# Mutating a nanobody against a DUF6527 family protein

The starting design was a 113-residue nanobody that met its target, a DUF6527 family protein from Pseudomonadota, with all three CDR loops.

Target sequence: MSIFKRIVSWLEGLFSLAETEHAPKRSLPPVHFACITSVQKPPKNKDIEEKTFYYVTTSGKPKWALFLCPCGCGDVITLSLQEVHTPSWKLTKAVSGHPTLQPSVWRDKGCLSHFWLKEGRVFWCPDTGTHPDLRRGRVTSV

Starting nanobody: QVQLQESGGGLVQPGGSLRLSCAASGTDFESSYMGWYRQAPGKERELVASINSSGYTYYAESVEGRFTISRDNVKNTLYLQMNSLKPEDTAMYYCRDLFDESWGQGTQVTVSS

Predicted structure:
Amino acid sequence: MSIFKRIVSWLEGLFSLAETEHAPKRSLPPVHFACITSVQKPPKNKDIEEKTFYYVTTSGKPKWALFLCPCGCGDVITLSLQEVHTPSWKLTKAVSGHPTLQPSVWRDKGCLSHFWLKEGRVFWCPDTGTHPDLRRGRVTSV
Amino acid sequence: QVQLQESGGGLVQPGGSLRLSCAASGTDFESSYMGWYRQAPGKERELVASINSSGYTYYAESVEGRFTISRDNVKNTLYLQMNSLKPEDTAMYYCRDLFDESWGQGTQVTVSS
């Protein structure tokens, strides 16, 4: 009788652990940008494909990153990869070729999307949909 | 070949307003990334504002809330509306196609009493 109640309590503990495991699996978004397309000139707007990350270089120097906003609004995001610009972003590529950007991207118009791009995956920030100027001081925005 | 022609500069008192224009030719203006730069005497050129092909804008901290960049893709023209002008806004203002890295000739803005 006592052993049976201990086994039941132990199983209930395992069930509680299973409940906590459920949440973390939904936090890993799919790969949105599976490859980087290297180009010498910025693509024309009509030529920009969904889920494609355009990496613009001139004479081997990084200049721009262009892609359609991952929220699906259809707007072109244009980021400077040039350290002398303000704002600017840093692009790194994993061995897989998936892009990582630092810092986050925060749109200051339209969809007001706020996200991190890490290894081709889009990690939405909780304040997506709020304007950067309404949040404490200066933030990097586009 | 990209050609950029600025206009609308002049002499204005502190607190005044000016609207700069930049006519562009020889480019796919609809897909362009355009900006306004300025250069004060003895200083380097600095980015004041930029606007991408989707109409998203950037402003230098010193002008945010006072200046408004806009574009007209039908007229191939870039604008800078400058309100609440201060003496420190005195500079030569240049239009730039940031993708092509072309510069206009510049238009002088002088804010003085």

Residues are numbered sequentially along each chain, without an antibody numbering scheme. All structures were modelled, and every verdict on binding comes from a calculation on the predicted interface, not from a measurement.

The nanobody's Tyr33 (CDR1), Leu98 and Phe99 (both CDR3) gathered around Trp64, on a strand of the target. Nearby, its Glu101 formed a salt bridge with target Lys63. Its Glu30, Ser31 and Ser53 hydrogen-bonded to Asn45, in a target helix. In CDR2, Tyr56 lay against the target's Asp75, Arg107, Lys109 and Val142, while Tyr58 rested on the target loop carrying Thr86 and Pro87.

## Trial 1: Tyr33→Thr/Ser53→Thr/Tyr56→Glu

Tyr33→Thr/Ser53→Thr/Tyr56→Glu was predicted to impair binding severely. The variant could not be placed reliably on the target. It had given up the rings that covered target Trp64 and Thr78 on one side and Arg107 and Lys109 on the other. Losing that surface may have mattered, but the three mutations cannot be judged separately.

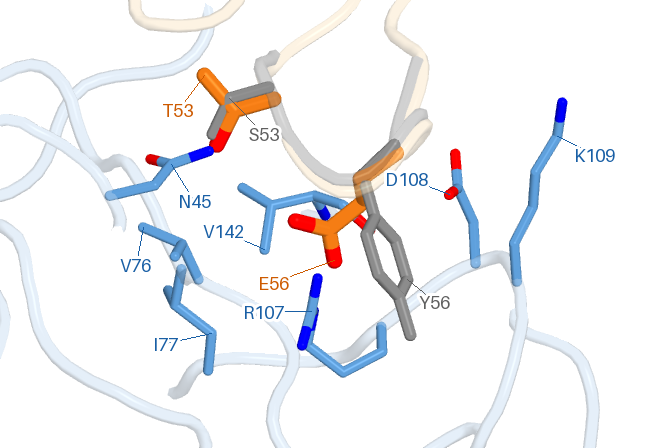
Tyr56→Glu and Ser53→Thr laid onto the earlier pose near target Asn45, Arg107 and Lys109, with old side chains gray, new ones orange and target residues blue. The close-ups each come from a single predicted structure, whose polar contacts are dashed; a bond that most other predictions lack is treated as absent in the text.

## Trial 2: Gly55→Ile/Leu98→Phe/Phe99→Ile

With Gly55→Ile/Leu98→Phe/Phe99→Ile, predicted binding fell sharply. Again no dependable pose emerged. Leu98 and Phe99 had both leaned on target Trp64, and their replacements stayed hydrophobic but differed in shape. Gly55 had only grazed target Lys109, though replacing a glycine can also strain a loop.

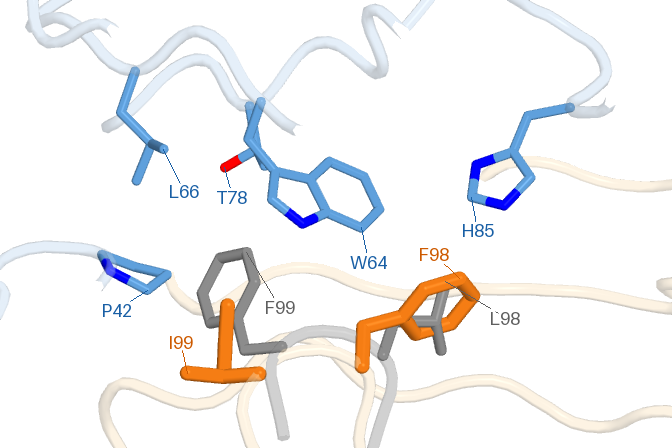
Phe99→Ile and Leu98→Phe laid onto the earlier pose, with target Pro42, Trp64 and Thr78.

## Trial 3: Glu30→Ser

Glu30→Ser, in CDR1, greatly reduced predicted binding. Glu30 had bonded to target Asn45 through its backbone, which serine could equally supply, yet the variant had no trustworthy pose. The contacts do not explain this result.

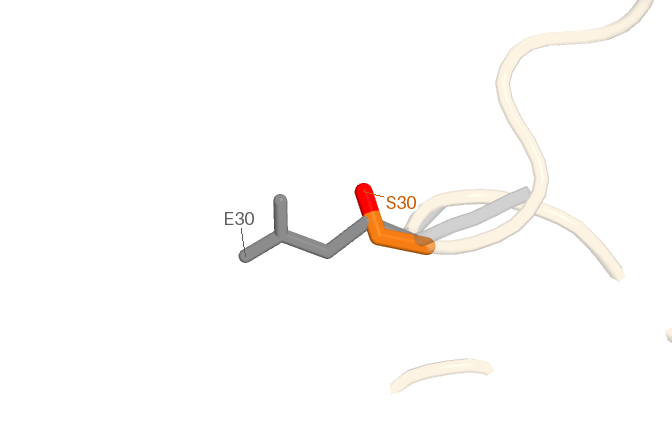
Glu30→Ser laid onto the earlier pose, with no target residue close enough to be drawn.

## Trial 4: Ser31→Asp

Ser31→Asp was predicted to improve binding. Ser31 had touched target Lys44 and hydrogen-bonded to the backbone of Asn45. Aspartate kept that bond and also engaged the Asn45 side chain, whose amide is a natural donor for a carboxylate. This fuller hold may have outweighed the contacts that CDR2 lost around target Asp75 and Val76. The variant became the best design so far, and Asp31 was carried forward.

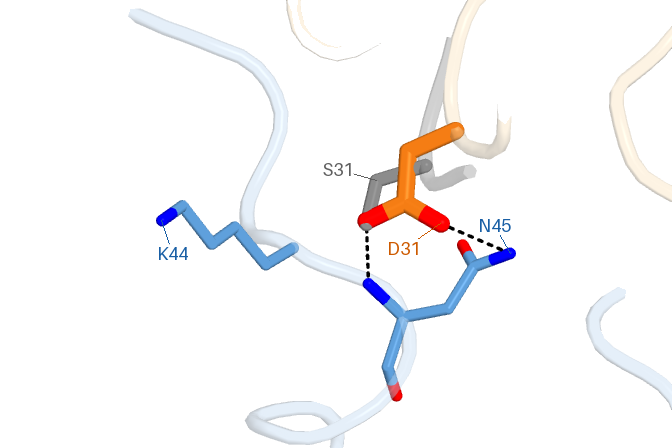
Ser31→Asp beside target Lys44 and Asn45.

## Trial 5: Tyr33→Phe/Ser53→Thr/Ser54→Asp

Predicted binding was much reduced by Tyr33→Phe/Ser53→Thr/Ser54→Asp. Tyr33 had covered target Trp64 and Thr78, Ser53 had bonded to Asn45, and Ser54 had lain at the fringe near Asp75. With no credible pose for the variant, the loss could not be traced to any one site.

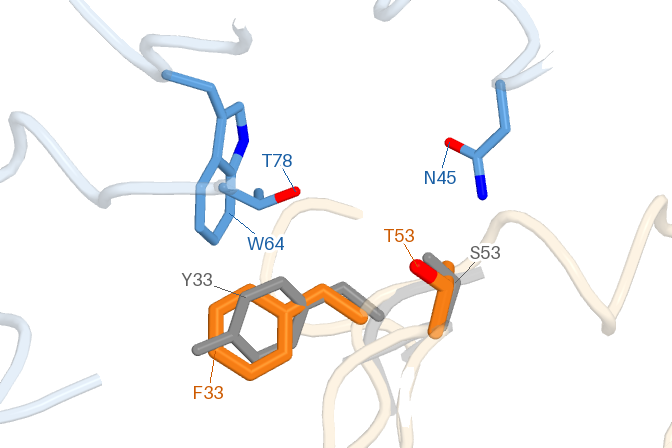
Tyr33→Phe and Ser53→Thr laid onto the earlier pose, with target Asn45, Trp64 and Thr78.

## Trial 6: Ser53→Thr/Ser54→Asp/Leu98→Glu

Ser53→Thr/Ser54→Asp/Leu98→Glu was predicted to impair binding. The nanobody adopted a different pose, in which Asp54 bonded to target Asn45 and Thr53 had no lasting partner. Glu98 formed a salt bridge with target Lys63 in place of leucine's packing on Trp64. Complementary charges were evidently not enough to make up for the rearrangement.

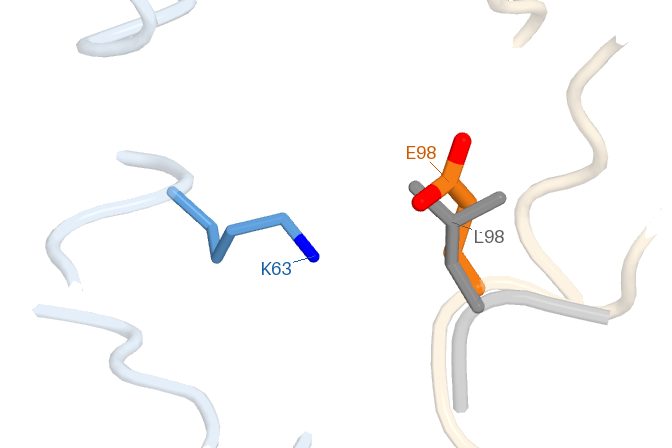
Leu98→Glu with target Lys63, the old binder laid onto the new pose.

## Trial 7: Leu98→Glu

Leu98→Glu on its own caused a large drop in predicted binding. Like leucine, the glutamate lay against target Trp64, but this time it made no salt bridge. A carboxylate pays to shed its water, and against an aromatic surface with no countercharge it probably gained little in return.

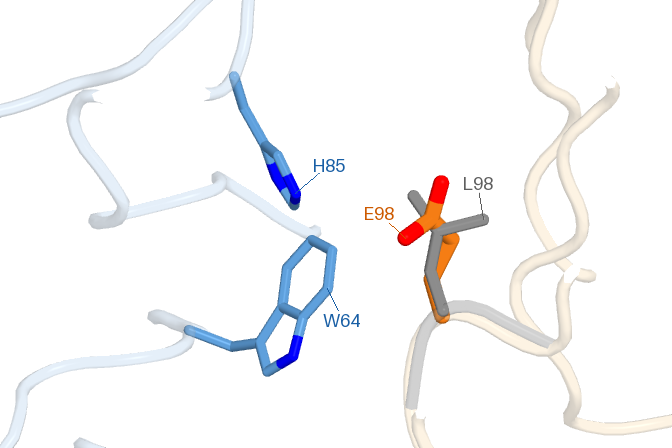
Leu98→Glu beside target Trp64 and His85.

## Trial 8: Tyr56→Arg

Tyr56→Arg was predicted to impair binding heavily. In the best design so far, Tyr56 hydrogen-bonded to the target's Asp75, Arg107 and Lys109 backbone, and spread over Arg107, Asp108, Lys109 and Val142. Arginine gave up most of this for a salt bridge with Asp108, and its positive charge came close to Arg107. Repulsion may have added to the cost, and the nanobody's Tyr58 also lost its packing on target Thr86.

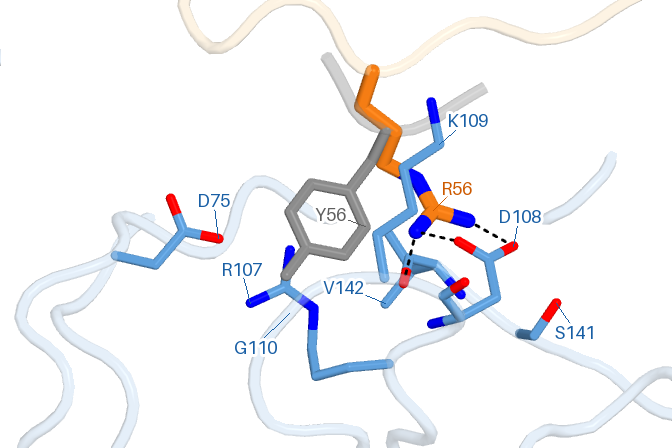
Tyr56→Arg among target Asp75, Arg107, Asp108 and Lys109.

## Trial 9: Ser54→Met/Thr57→Ser/Tyr58→Asn

After Ser54→Met/Thr57→Ser/Tyr58→Asn, predicted binding was essentially unchanged. The pose shifted, Met54 settled on target Asp75 and Val76, and both Asn58 and the Ser57 backbone bonded to target Lys109. These gains may have offset the loss of the Tyr58 ring from target Thr86 and Pro87. The mutations were not kept.

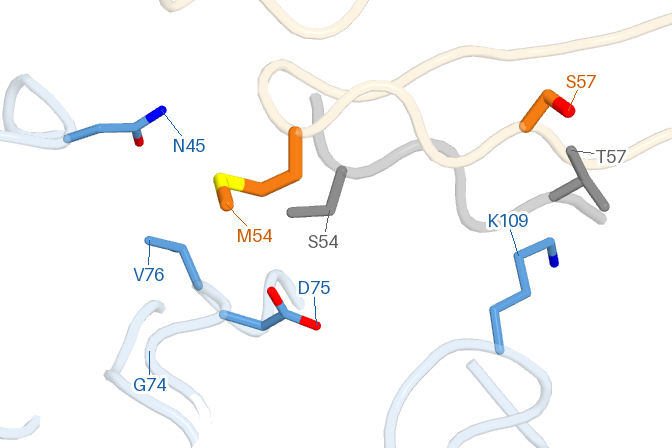
Ser54→Met and Thr57→Ser near target Asp75, Val76 and Lys109.

## Trial 10: Tyr33→Phe

Predicted binding dropped steeply with Tyr33→Phe alone. No reliable pose was obtained, although only a hydroxyl had been removed. Tyr33 had packed on target Trp64 and Thr78 without an evident hydrogen bond, so its contacts leave the loss unexplained.

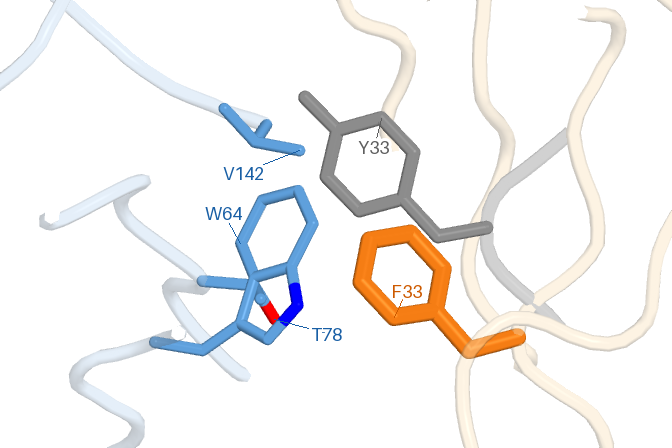
Tyr33→Phe with target Trp64, Thr78 and Val142.

## Trial 11: Asp31→Glu/Tyr33→Glu/Phe99→Leu

Asp31→Glu/Tyr33→Glu/Phe99→Leu was predicted to weaken binding greatly. The variant found no convincing placement. It lengthened the side chain that held target Asn45 and removed both rings from Trp64 and Thr78, replacing one with a charge. Any of these changes could have contributed.

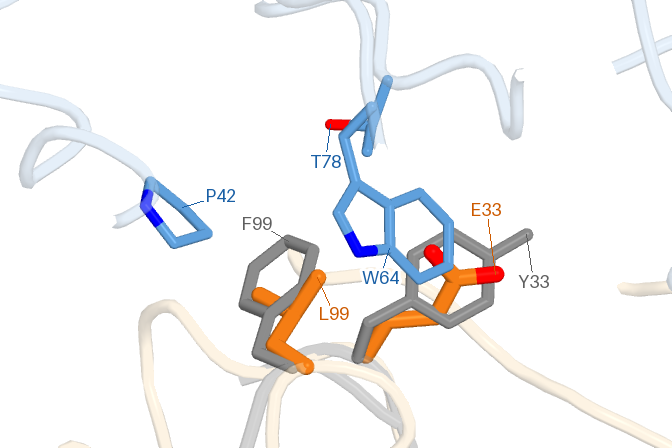
Phe99→Leu and Tyr33→Glu laid onto the earlier pose, with target Pro42, Trp64 and Thr78.

## Trial 12: Tyr33→Phe/Tyr56→Lys/Leu98→Glu

Predicted binding was improved by Tyr33→Phe/Tyr56→Lys/Leu98→Glu. In a shifted pose, Phe33 kept tyrosine's packing on target Trp64 and Thr78 and also reached Pro42. Lys56 exchanged tyrosine's broad contacts for a salt bridge with target Asp108. Glu98 packed on Trp64 as leucine had, but also hydrogen-bonded to it and paired with target Lys63.

The nanobody's Asn52 and Tyr58 moved onto Trp64 as well, and Tyr58 traded target Pro87 for His85. Ser53 lost its bond to target Asn45, and Phe99 left Thr78.

Tyr33→Phe and Leu98→Glu had each been very costly alone, so the mutations appear to depend on one another, perhaps because the new pose gave both charges a partner. None can be credited singly. All three were carried forward in the new best design so far.

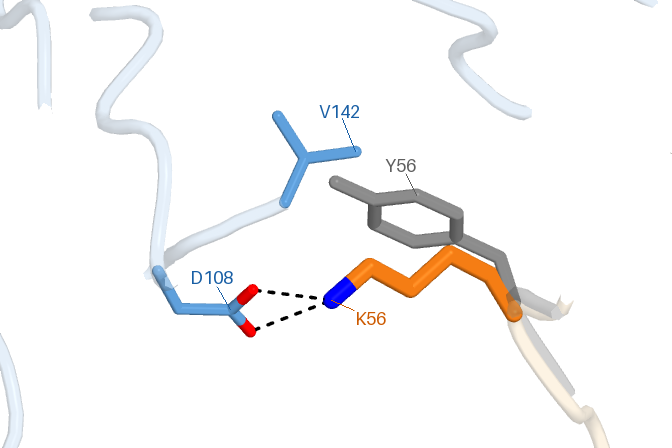
Tyr56→Lys with target Asp108 and Val142, the old binder laid onto the new pose.

## Trial 13: Tyr58→Phe

Tyr58→Phe reduced predicted binding. The ring still lay on target Trp64, Ser80 and His85, but touched Pro87 instead of Thr86. The nanobody's Asn52 left Trp64 to bond with target Thr78, and its Leu47 and Ser50 gained contacts with His85. The hydroxyl may have helped seat the ring, though the contacts give no clear cause.

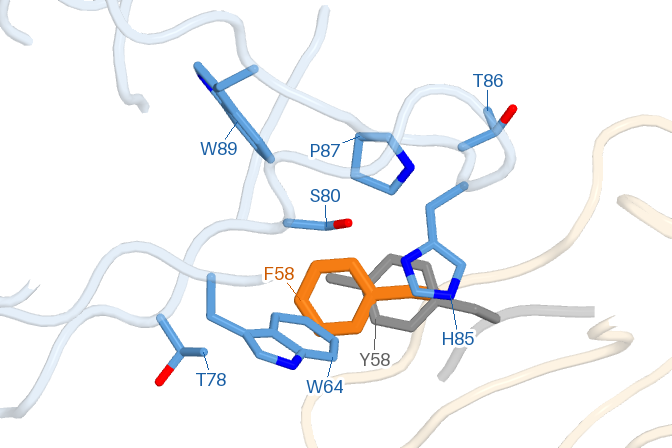
Tyr58→Phe among target Trp64, Ser80, His85, Thr86 and Pro87.

## Trial 14: Asp28→Phe/Ser53→Thr/Tyr58→Ser

A large loss of predicted binding followed Asp28→Phe/Ser53→Thr/Tyr58→Ser. Asp28, in CDR1, had formed a salt bridge with target Lys44, whereas Phe28 found no stable contact. Ser58 bonded to the backbone of target Thr86 but lacked the ring that had covered Trp64 and His85. Position 53 stayed marginal. As the pose shifted, Phe33 also slipped off target Pro42 and Thr78, so several losses probably combined.

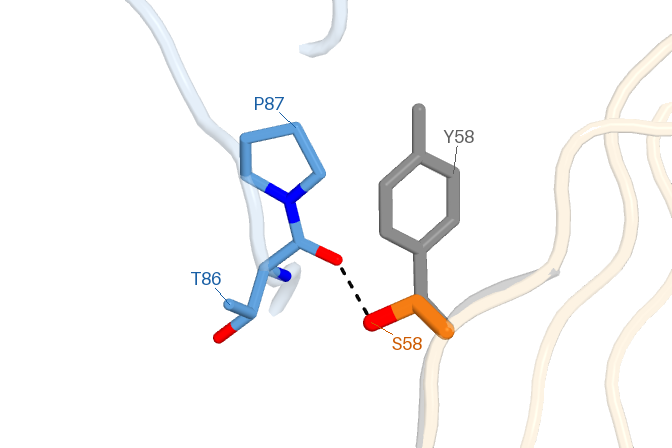
Tyr58→Ser with target Thr86 and Pro87, the old binder laid onto the new pose.

## Trial 15: Tyr58→Asn

Tyr58→Asn was predicted to impair binding severely. Asparagine merely brushed target Thr86 and Pro87, leaving the surface at Trp64, Ser80 and His85. The pose moved, Phe33 lost target Pro42, and Glu101 replaced Glu98 as the partner of target Lys63. The same mutation had been tolerated in trial 9, with different companions and before Tyr58 reached Trp64. The ring seems to have become more important in the newer pose.

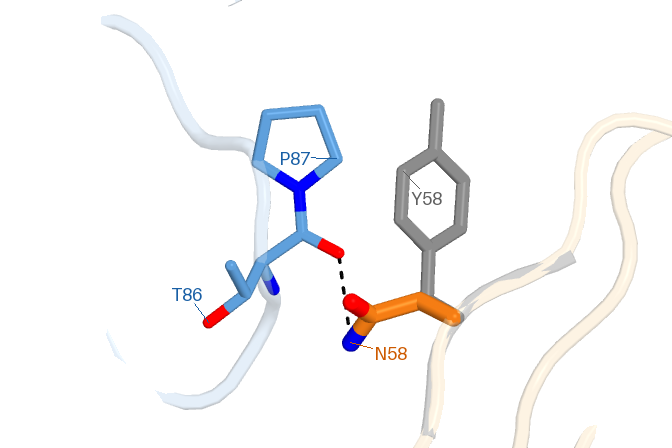
Tyr58→Asn with target Thr86 and Pro87, the old binder laid onto the new pose.

## Trial 16: Glu30→Ser/Ser53→Thr/Ser54→Asp

With Glu30→Ser/Ser53→Thr/Ser54→Asp, predicted binding declined. Positions 30 and 53 made little contact before or after. Ser54 had bonded through its backbone to target Lys109, whereas Asp54 packed against target Thr78 and hydrogen-bonded to it. The new bonds may not have repaid the lost one and the cost of desolvating a charge.

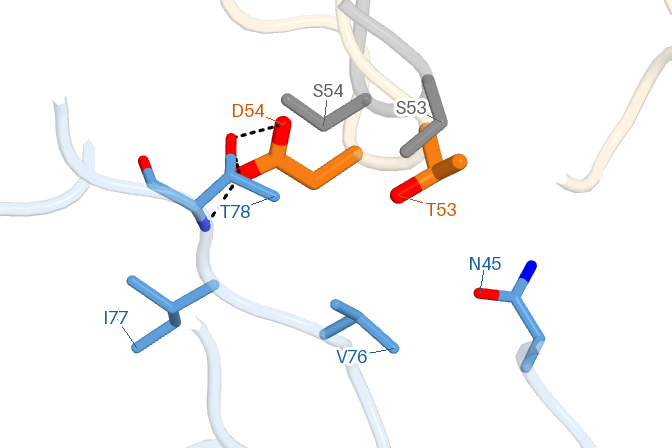
Ser54→Asp and Ser53→Thr near target Asn45, Val76 and Thr78.

## Trial 17: Ser54→Asp

Ser54→Asp alone was also predicted to impair binding. The backbone bond to target Lys109 disappeared, and aspartate only skimmed Val76, Thr78 and Lys109. This mutation was thus sufficient for a loss, plausibly because it disturbed the local fit of CDR2 without finding a charged partner.

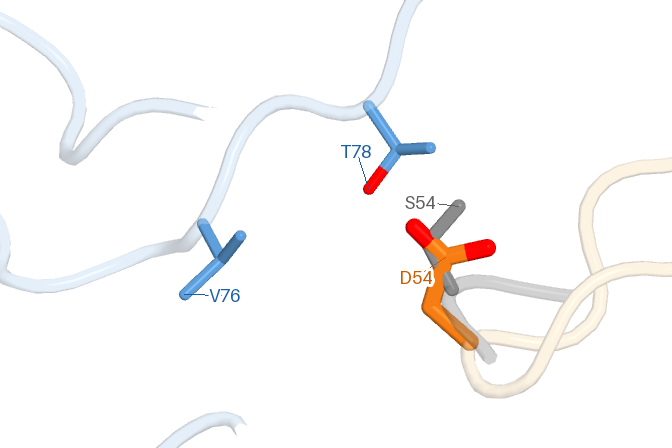
Ser54→Asp beside target Val76 and Thr78.

## The final design

The best design overall came from trial 12 and carried Ser31→Asp/Tyr33→Phe/Tyr56→Lys/Leu98→Glu. Its predicted binding was much improved over the start, although its modelled interface was only moderately confident.

Final nanobody: QVQLQESGGGLVQPGGSLRLSCAASGTDFEDSFMGWYRQAPGKERELVASINSSGKTYYAESVEGRFTISRDNVKNTLYLQMNSLKPEDTAMYYCRDEFDESWGQGTQVTVSS

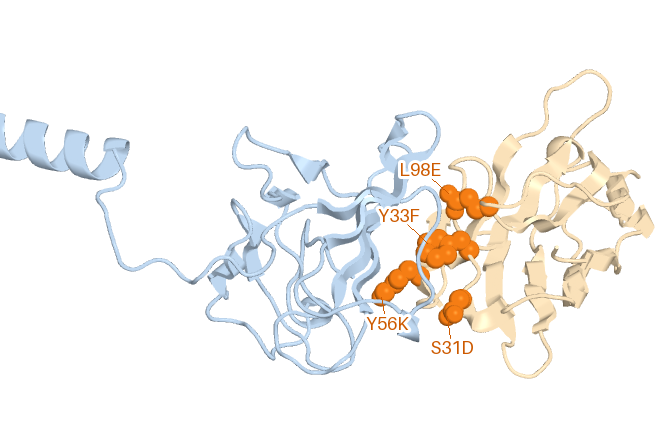
The whole final complex, with the target pale blue, the nanobody pale orange and the side chains that differ from the start as orange spheres.

## What this target wants from a binder

The predictions favored an aromatic cluster around target Trp64. The nanobody's Phe33 and Phe99 covered it together with target Pro42, while Tyr58 extended the packing to Ser80, His85 and Thr86. In the final pose, tyrosine was preferred at position 58 over both phenylalanine and asparagine.

Around this core, the predictions favored charges with definite partners: the nanobody's Asp28 with target Lys44, Lys56 with Asp108, and Glu98 with Lys63. Serine was preferred to aspartate at position 54, where the backbone bonded to target Lys109. Asp31 helped in the earlier pose, apparently through target Asn45, but was not among the main final contacts.

The predictions disfavored stripping rings from the Trp64 patch, placing a carboxylate there unpaired, and bringing arginine close to target Arg107. Above all, they favored Phe33, Lys56 and Glu98 as a set, since the two that were tried alone each sharply reduced predicted binding.